Biochemist: The target is 6,7-dimethyl-8-ribityllumazine synthase, an enzyme of riboflavin biosynthesis, and the design is a 64-residue minibinder.

Target sequence: MAIFEGSFTTASNLKVGIVVARFNDLITNKILSGCLDCLKRHGLDTSETSETLDIVWVPGSFELPIAAKTLLKKSNYDVLISLGAVIRGETSHYDVVISEASKGIAQVSYDYDVPIIFGVLTTDSMQQALERAGIKNNLGWNYALQAIEMGSLIKNLN

Starting binder: SVKFDSKEEMMDFAIEYLGSMAESARQLFGFLRANGKSREEALEMTMKFMRSYLKELIEILEAQ

This is the structural model for those sequences.
């Protein structure tokens, strides 16, 4: 029996791409900050001159799949992280946007054999979003942990 | 809940919050127009979004 697991001590060996939506950027900036903090503390270069981290901003979560696809066409990434924030009480259109973004991200991941973390925060209110993207409880940190685990796992299996 | 250690921190948060509302409203309006909403419908939906955003900001500030 062989058991395969990702590694958290080899994050410095990963090339990571992040696609992040500007819609609700008060929240997505905080989520991104949590991602970057986690990546940095696991040894990834998060400086402005980094060759192992790229960040792409898009208007909204609907554009996350096409941005992810474009990045994967451009360079070899070990893992991508897609970030967005949706507050359901604003409009009923969010269910469609979330569904299309989720389906699109999954399809791009399968088409390119690259794990893509779906980090689109969905809450009923802005206050819930602020709590989920706070310093103590920042989901961005968890998305980055998932990215390190999946990126290293897939890299080791290949 | 959101809490501030100073009036300066509270002001900086409010400014950032309002900037995010403006950016998000612009993105929402553009998205709605590109996806078949009339200008009138897109304006109404965007104004509703901004009103909700402002209401939550007021609640956060008044909880201090």
């Amino acid at each position: 029996m062989a058991i395969f697991e990702g590694s958290f001590t080899t994050a410095s060996n990963l090339k990571v791409g992040i696609v992040v939506a500007r819609f609700n950027d008060l929240i997505t900036n905080k989520i991104l900050s949590g991602c970057l903090d986690c990546l940095k503390r696991h040894g990834l270069d998060t400086s402005e001159t980094s060759e192992t981290l790229d960040i792409v901003w898009v208007p909204g979560s609907f554009e996350l799949p096409i941005a992810a696809k474009t990045l994967l066409k451009k360079s070899n990434y070990d893992v991508l992280i897609s970030l967005g924030a949706v507050i359901r009480g604003e409009t009923s259109h969010y269910d469609v946007v979330i569904s299309e973004a989720s389906k699109g991200i999954a399809q791009v991941s399968y088409d390119y054999d690259v794990p893509i973390i779906f980090g689109v925060l969905t809450t009923d209110s802005m206050q819930q979003a602020l709590e989920r993207a706070g310093i103590k409880n920042n989901l961005g940190w968890n998305y980055a942990l998932q990215a390190i685990e999946m990126g290293s796992l897939i890299k080791n299996l290949n | 809940s959101v809490k501030f250690d100073s009036k300066e921190e509270m002001m900086d948060f409010a400014i950032e919050y309002l900037g995010s509302m403006a950016e998000s409203a612009r993105q929402l309006f553009g998205f709605l127009r590109a996806n078949g909403k009339s200008r009138e419908e897109a304006l109404e939906m965007t104004m509703k979004f901004m009103r909700s955003y402002l209401k939550e900001l007021i609640e956060i500030l008044e909880a201090q």

What does the site look like?

Structural biologist: The binder's two helices lie across hydrophobic target residues, including F23, L26, M126 and L130, with the charged R22, D25 and E63 nearby. All the structures and binding effects here are predicted, not measured.

Biochemist: Each trial is compared with the best design so far, the parent sequence. What happens with V2L/I60Q?

Structural biologist: It is predicted to bind far worse. In the parent sequence, loop residue V2 rests against target L130, and I60 in helix 2 against target Q127. The variant has no reliable placement, and the two edits' effects cannot be separated.

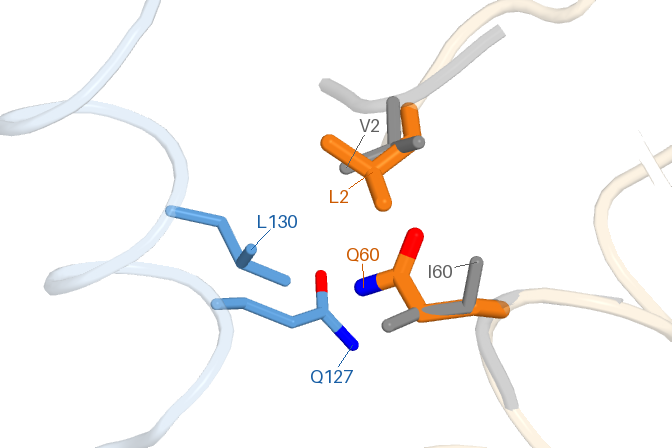
V2L/I60Q overlaid on the parent sequence's pose near target Q127 and L130, with old side chains gray, new ones orange and target residues blue. Dashes in these pictures mark polar contacts in a single prediction; a bond that most other predictions lack is treated as absent in the text.

Biochemist: And F13L/E59Y?

Structural biologist: The calculation disfavors it. F13 in helix 1 lies against target L130, whereas leucine only grazes target L26. Position 59 brushes target Q127 either way, so the lost aromatic contact is the likelier cause.

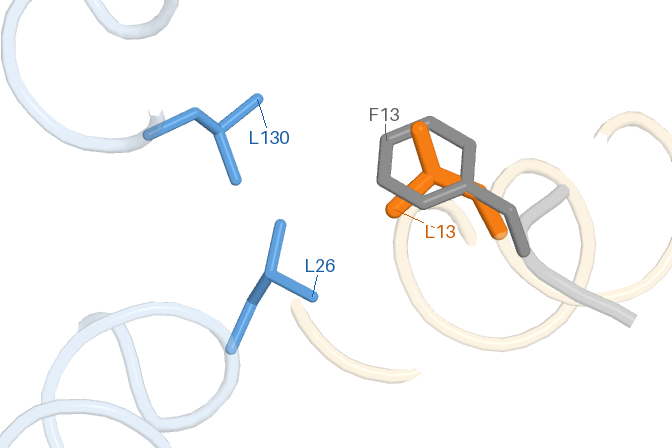
F13L beside target L26 and L130.

Biochemist: What about N35R/E56Q?

Structural biologist: It is predicted to bind better and becomes the parent sequence. N35 in helix 1 has no stable contact, while arginine just reaches target F62 and V96. In helix 2, Q56 keeps the packing and backbone hydrogen bond with target M126 but loses target S125 and Q127. Both edits make the binder more positive, which may suit the site's acidic residues.

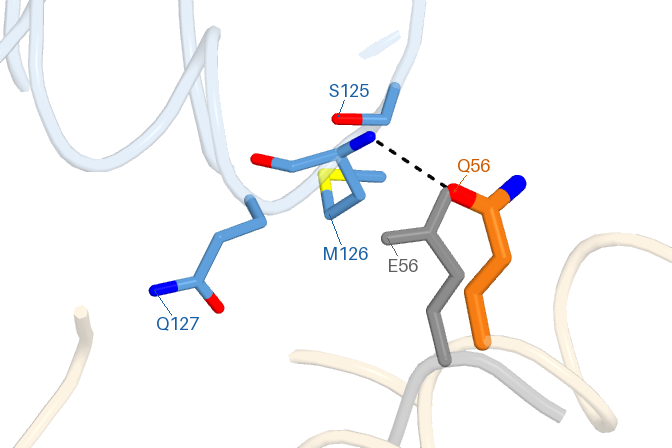
E56Q beside target S125, M126 and Q127.

Biochemist: How does Y17R fare?

Structural biologist: It is far less likely to bind, by the model. Y17 in helix 1 sits against target L26 and M126, and no dependable pose emerges with arginine. A charge probably suits that hydrophobic patch poorly.

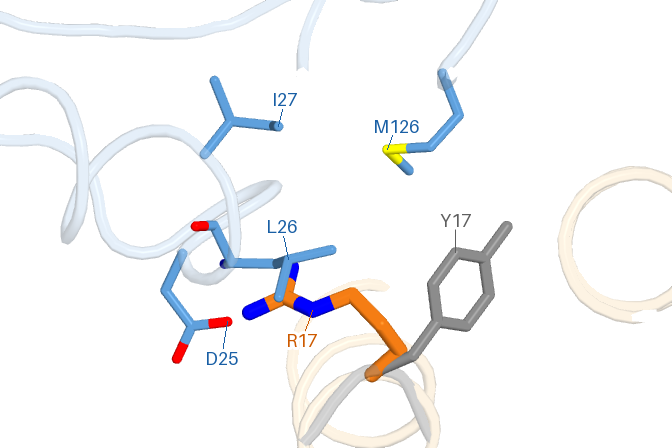
Y17R overlaid on the parent sequence's pose near target L26 and M126.

Biochemist: And F31D, further along that helix?

Structural biologist: Predicted binding is about the same, so F31 stays. The ring's packing against target F62 and V97 gives way to an acid near target E63, while binder Q27 gains contact with target F23. That trade looks costly, and the contacts don't explain why it is tolerated.

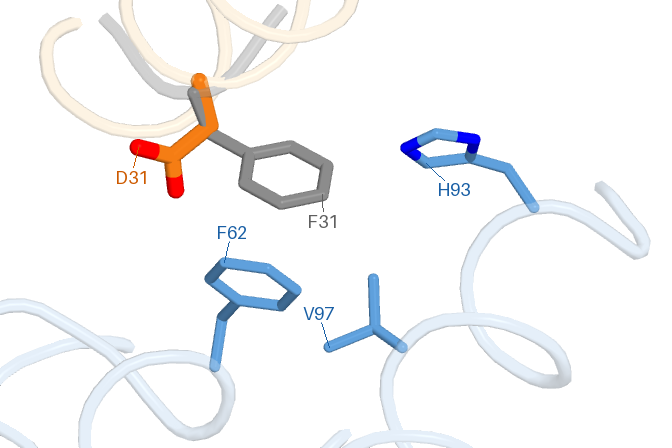
F31D beside target F62, H93 and V97.

Biochemist: What does S24N/F49Y do?

Structural biologist: It is computed to be unfavorable. The asparagine keeps serine's contacts with target F23 and the target N24 backbone, and adds a hydrogen bond to target N24. But position 49 in helix 2 loosens against target F23, binder S20 loses its bond to the target D25 backbone and its packing against target L26, and binder E23 loses packing against target R22. Those losses may outweigh the new bond.

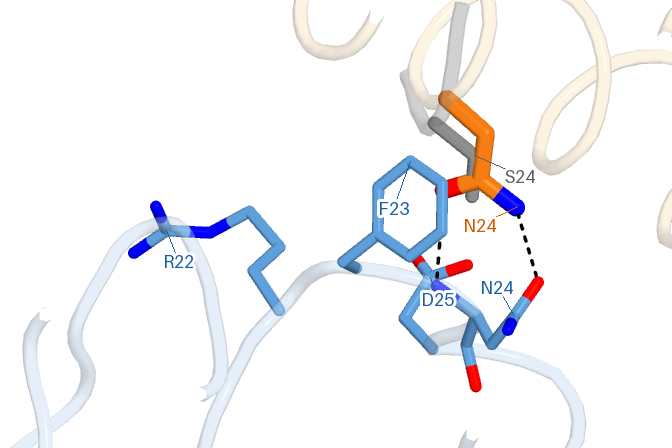
S24N beside target R22, F23, N24 and D25.

Biochemist: What about E23P?

Structural biologist: A weaker binder is expected. E23 lies against target R22 and forms a salt bridge with it, while proline makes no lasting contact. Binder S20 also loses its bond to the target D25 backbone, perhaps because proline distorts helix 1.

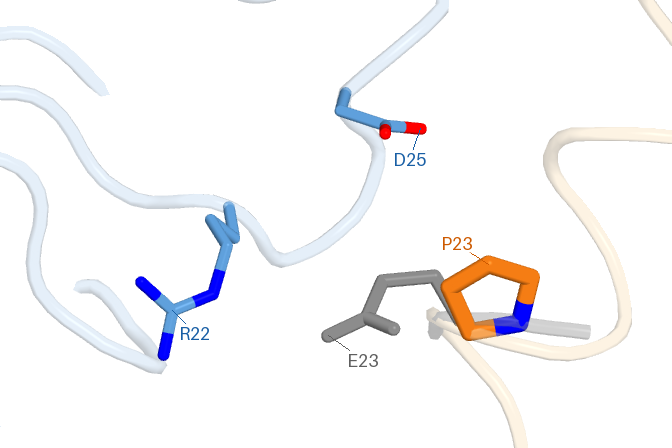
E23P beside target R22 and D25.

Biochemist: And Q56N?

Structural biologist: It is predicted to bind worse. Asparagine still touches target M126 but loses the hydrogen bond to its backbone. Being one methylene shorter, it probably cannot reach.

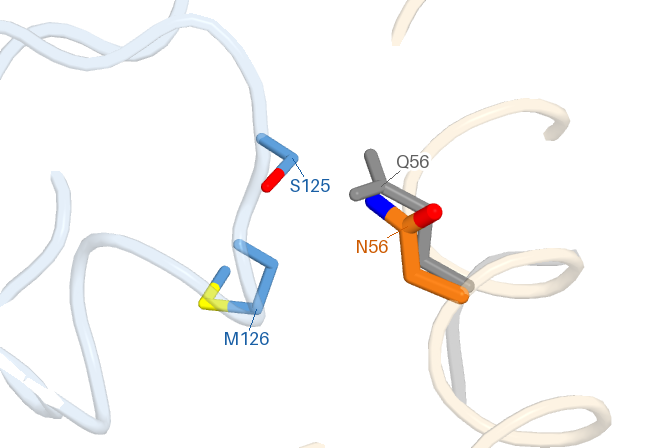
Q56N beside target S125 and M126.

Biochemist: How does I60S compare?

Structural biologist: The calculation strongly disfavors it. In this parent sequence I60 only skims target M126, Q127 and L130. Serine loses those contacts, though binder R35 settles against target F62. Such light contacts hardly explain so large an effect; isoleucine may also support the binder's fold.

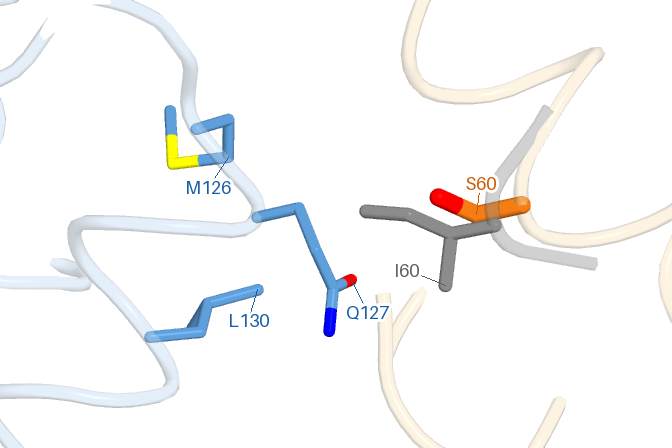
I60S beside target M126, Q127 and L130.

Biochemist: What happens with Y17E/S20D?

Structural biologist: It is expected to be a far weaker binder. Y17 normally covers target L26 and M126, while S20, a helical turn away, hydrogen-bonds to target D25 and the backbone of D25 and L26. The variant cannot be placed reliably. Acids beside hydrophobic residues and an aspartate could each be responsible.

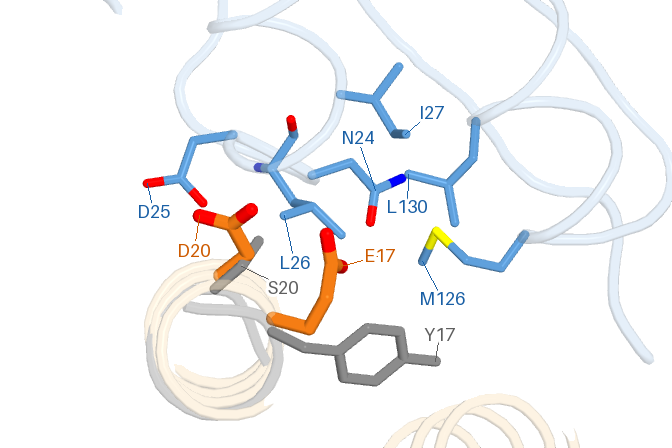
Y17E/S20D overlaid on the parent sequence's pose near target D25, L26 and M126.

Biochemist: And E23Y/Y53I?

Structural biologist: By the model, it is less likely to bind. Y23 still leans on target R22 but cannot form the salt bridge. In helix 2, I53 lacks tyrosine's hydrogen bond to target N24 and scarcely reaches target M126. Binder Q27 also loses target P59. Either edit could account for the decline.

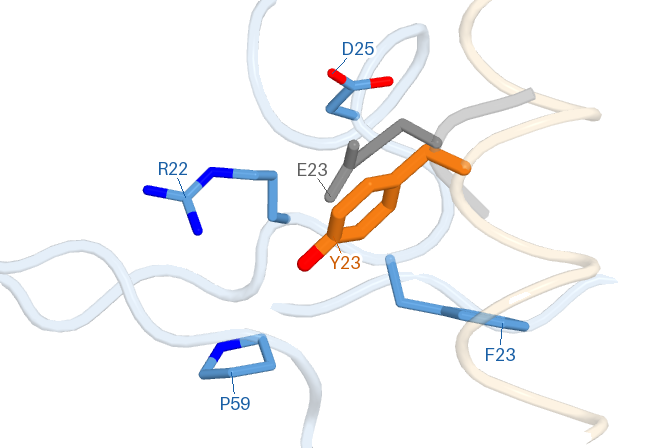
E23Y beside target R22, F23, D25 and P59.

Biochemist: What does E23R do?

Structural biologist: It is computed to be favorable and joins the parent sequence. The salt bridge switches from target R22 to target D25, and binder Y53 gains packing against target N24. With both charges within reach, pairing with the aspartate appears to suit this position better.

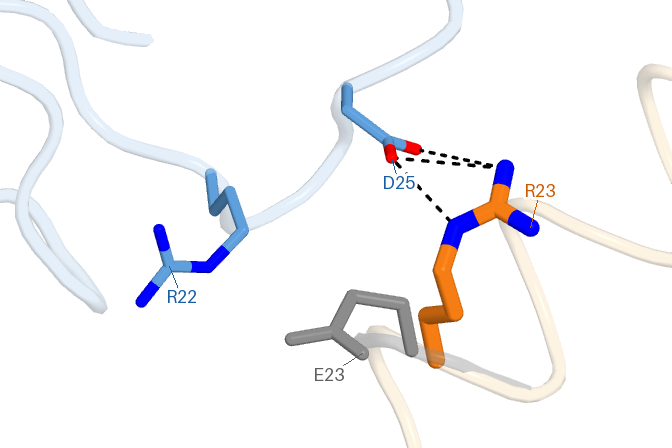
E23R beside target R22 and D25.

Biochemist: How about Q27H, a turn further along?

Structural biologist: The prediction is essentially unchanged, and the edit is not kept. Histidine lies against target F23 and P59 just as glutamine does, which may explain the tie, although binder Y53 loses its packing against target N24.

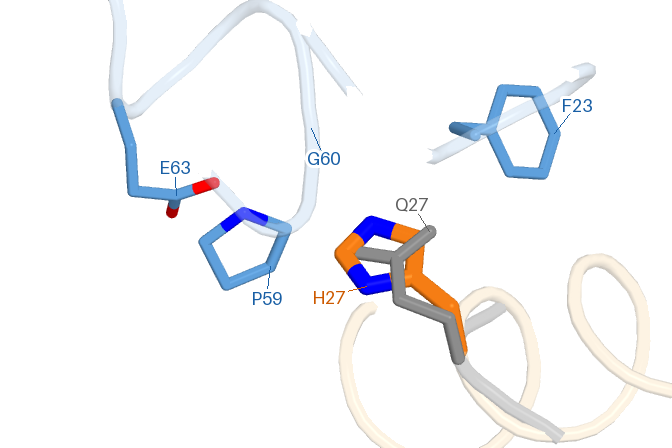
Q27H beside target F23, P59, G60 and E63.

Biochemist: And S20H?

Structural biologist: It is predicted to bind far worse. Serine fits against target L26 and hydrogen-bonds to target D25 and the adjoining backbone, whereas histidine yields no trustworthy pose. The ring is probably too bulky for so close an approach.

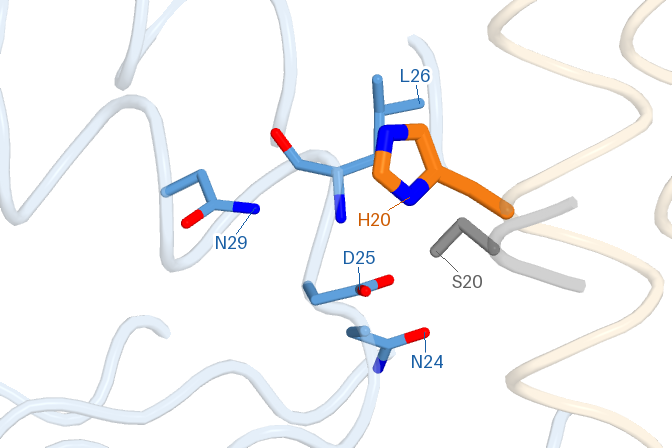
S20H beside target N24, D25, L26 and N29.

Biochemist: What about F49Y/Y53R?

Structural biologist: The pair is disfavored by the calculation. Y49 keeps target F23, adding contact with target E90 and a hydrogen bond to target N24. R53 retains most of tyrosine's contacts and forms a salt bridge with target E90. Elsewhere, binder Q27 bonds to the target P59 backbone, and binder F31 replaces M45 against target H93. These contacts don't explain the result, though burying polar groups may carry a cost.

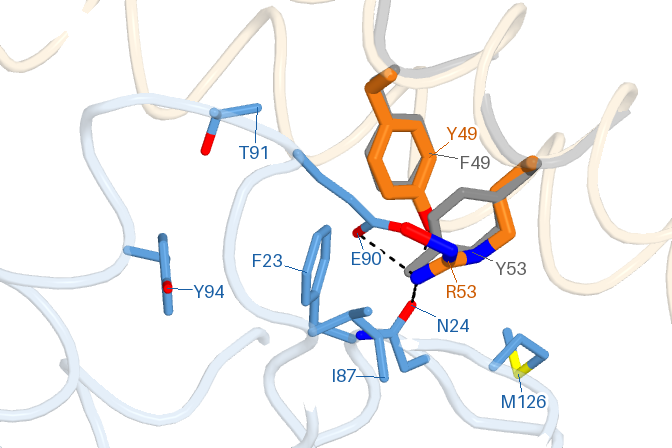
F49Y/Y53R beside target F23, N24, I87, E90 and M126.

Biochemist: How does Y17A/Q27Y fare?

Structural biologist: It is expected to be a stronger binder, and both edits are carried forward. A17 keeps target L26 but gives up target M126. Y27 keeps target F23 and P59, extends to G60 and E63, and hydrogen-bonds to E63. Binder F13 now meets target L26, and binder Q56 and I60 close against target M126, while binder M45 loses target H93 and Y53 loses target N24. The broader contact at 27 plausibly helps, but neither edit is tested alone.

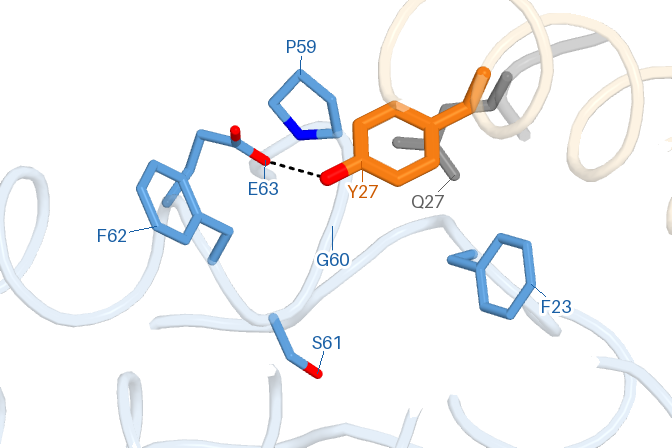
Q27Y beside target F23, P59, G60 and E63.

Biochemist: And I15K?

Structural biologist: It is computed to be about neutral, so the parent sequence stands. Neither side chain at this helix 1 position holds a contact with the target. Binder L32 gains contact with target H93, without evident benefit.

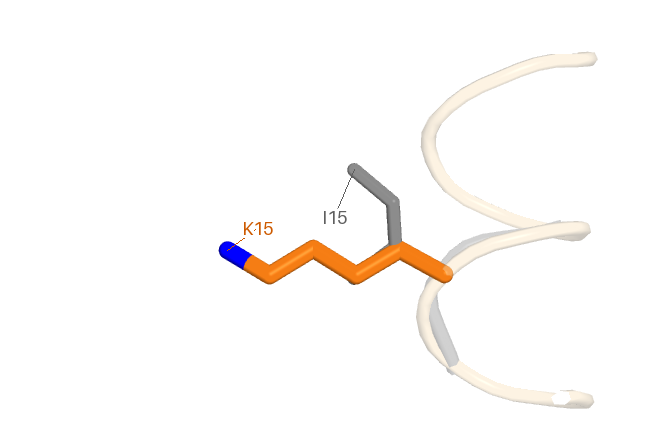
I15K, with no target residue close enough to be drawn.

Biochemist: Which design ranks highest overall?

Structural biologist: The one carrying Y17A/E23R/Q27Y/N35R/E56Q. It is predicted to bind far better than the start, with a confidently modelled interface in which R35 forms a salt bridge with target E100.

Final binder: SVKFDSKEEMMDFAIEALGSMARSARYLFGFLRARGKSREEALEMTMKFMRSYLKQLIEILEAQ

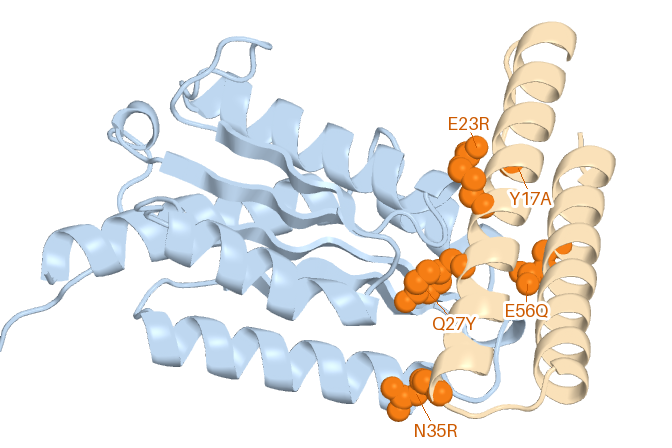
The final complex, with the target pale blue, the binder pale orange and side chains that differ from the start as orange spheres.

Biochemist: So what does this target want from a binder?

Structural biologist: On helix 1, the predictions favor small hydrogen-bonding serines at 20 and 24 against the target backbone from N24 to L26. They favor arginine at 23 for target D25 and, as parts of paired edits, tyrosine at 27 for target F23, P59 and E63, and arginine at 35 for target E100. Uncharged side chains cover the hydrophobic patches: V2, F13 and A17 on target L26 and L130, F49 on target F23, and Y53 and I60 on target M126, whose backbone Q56 is long enough to reach.

The calculation disfavors charge at 17, bulk at 20, proline at 23, a shorter amide at 56 and a polar residue at 60. Extra hydrogen bonds or salt bridges do not by themselves ensure better predicted binding.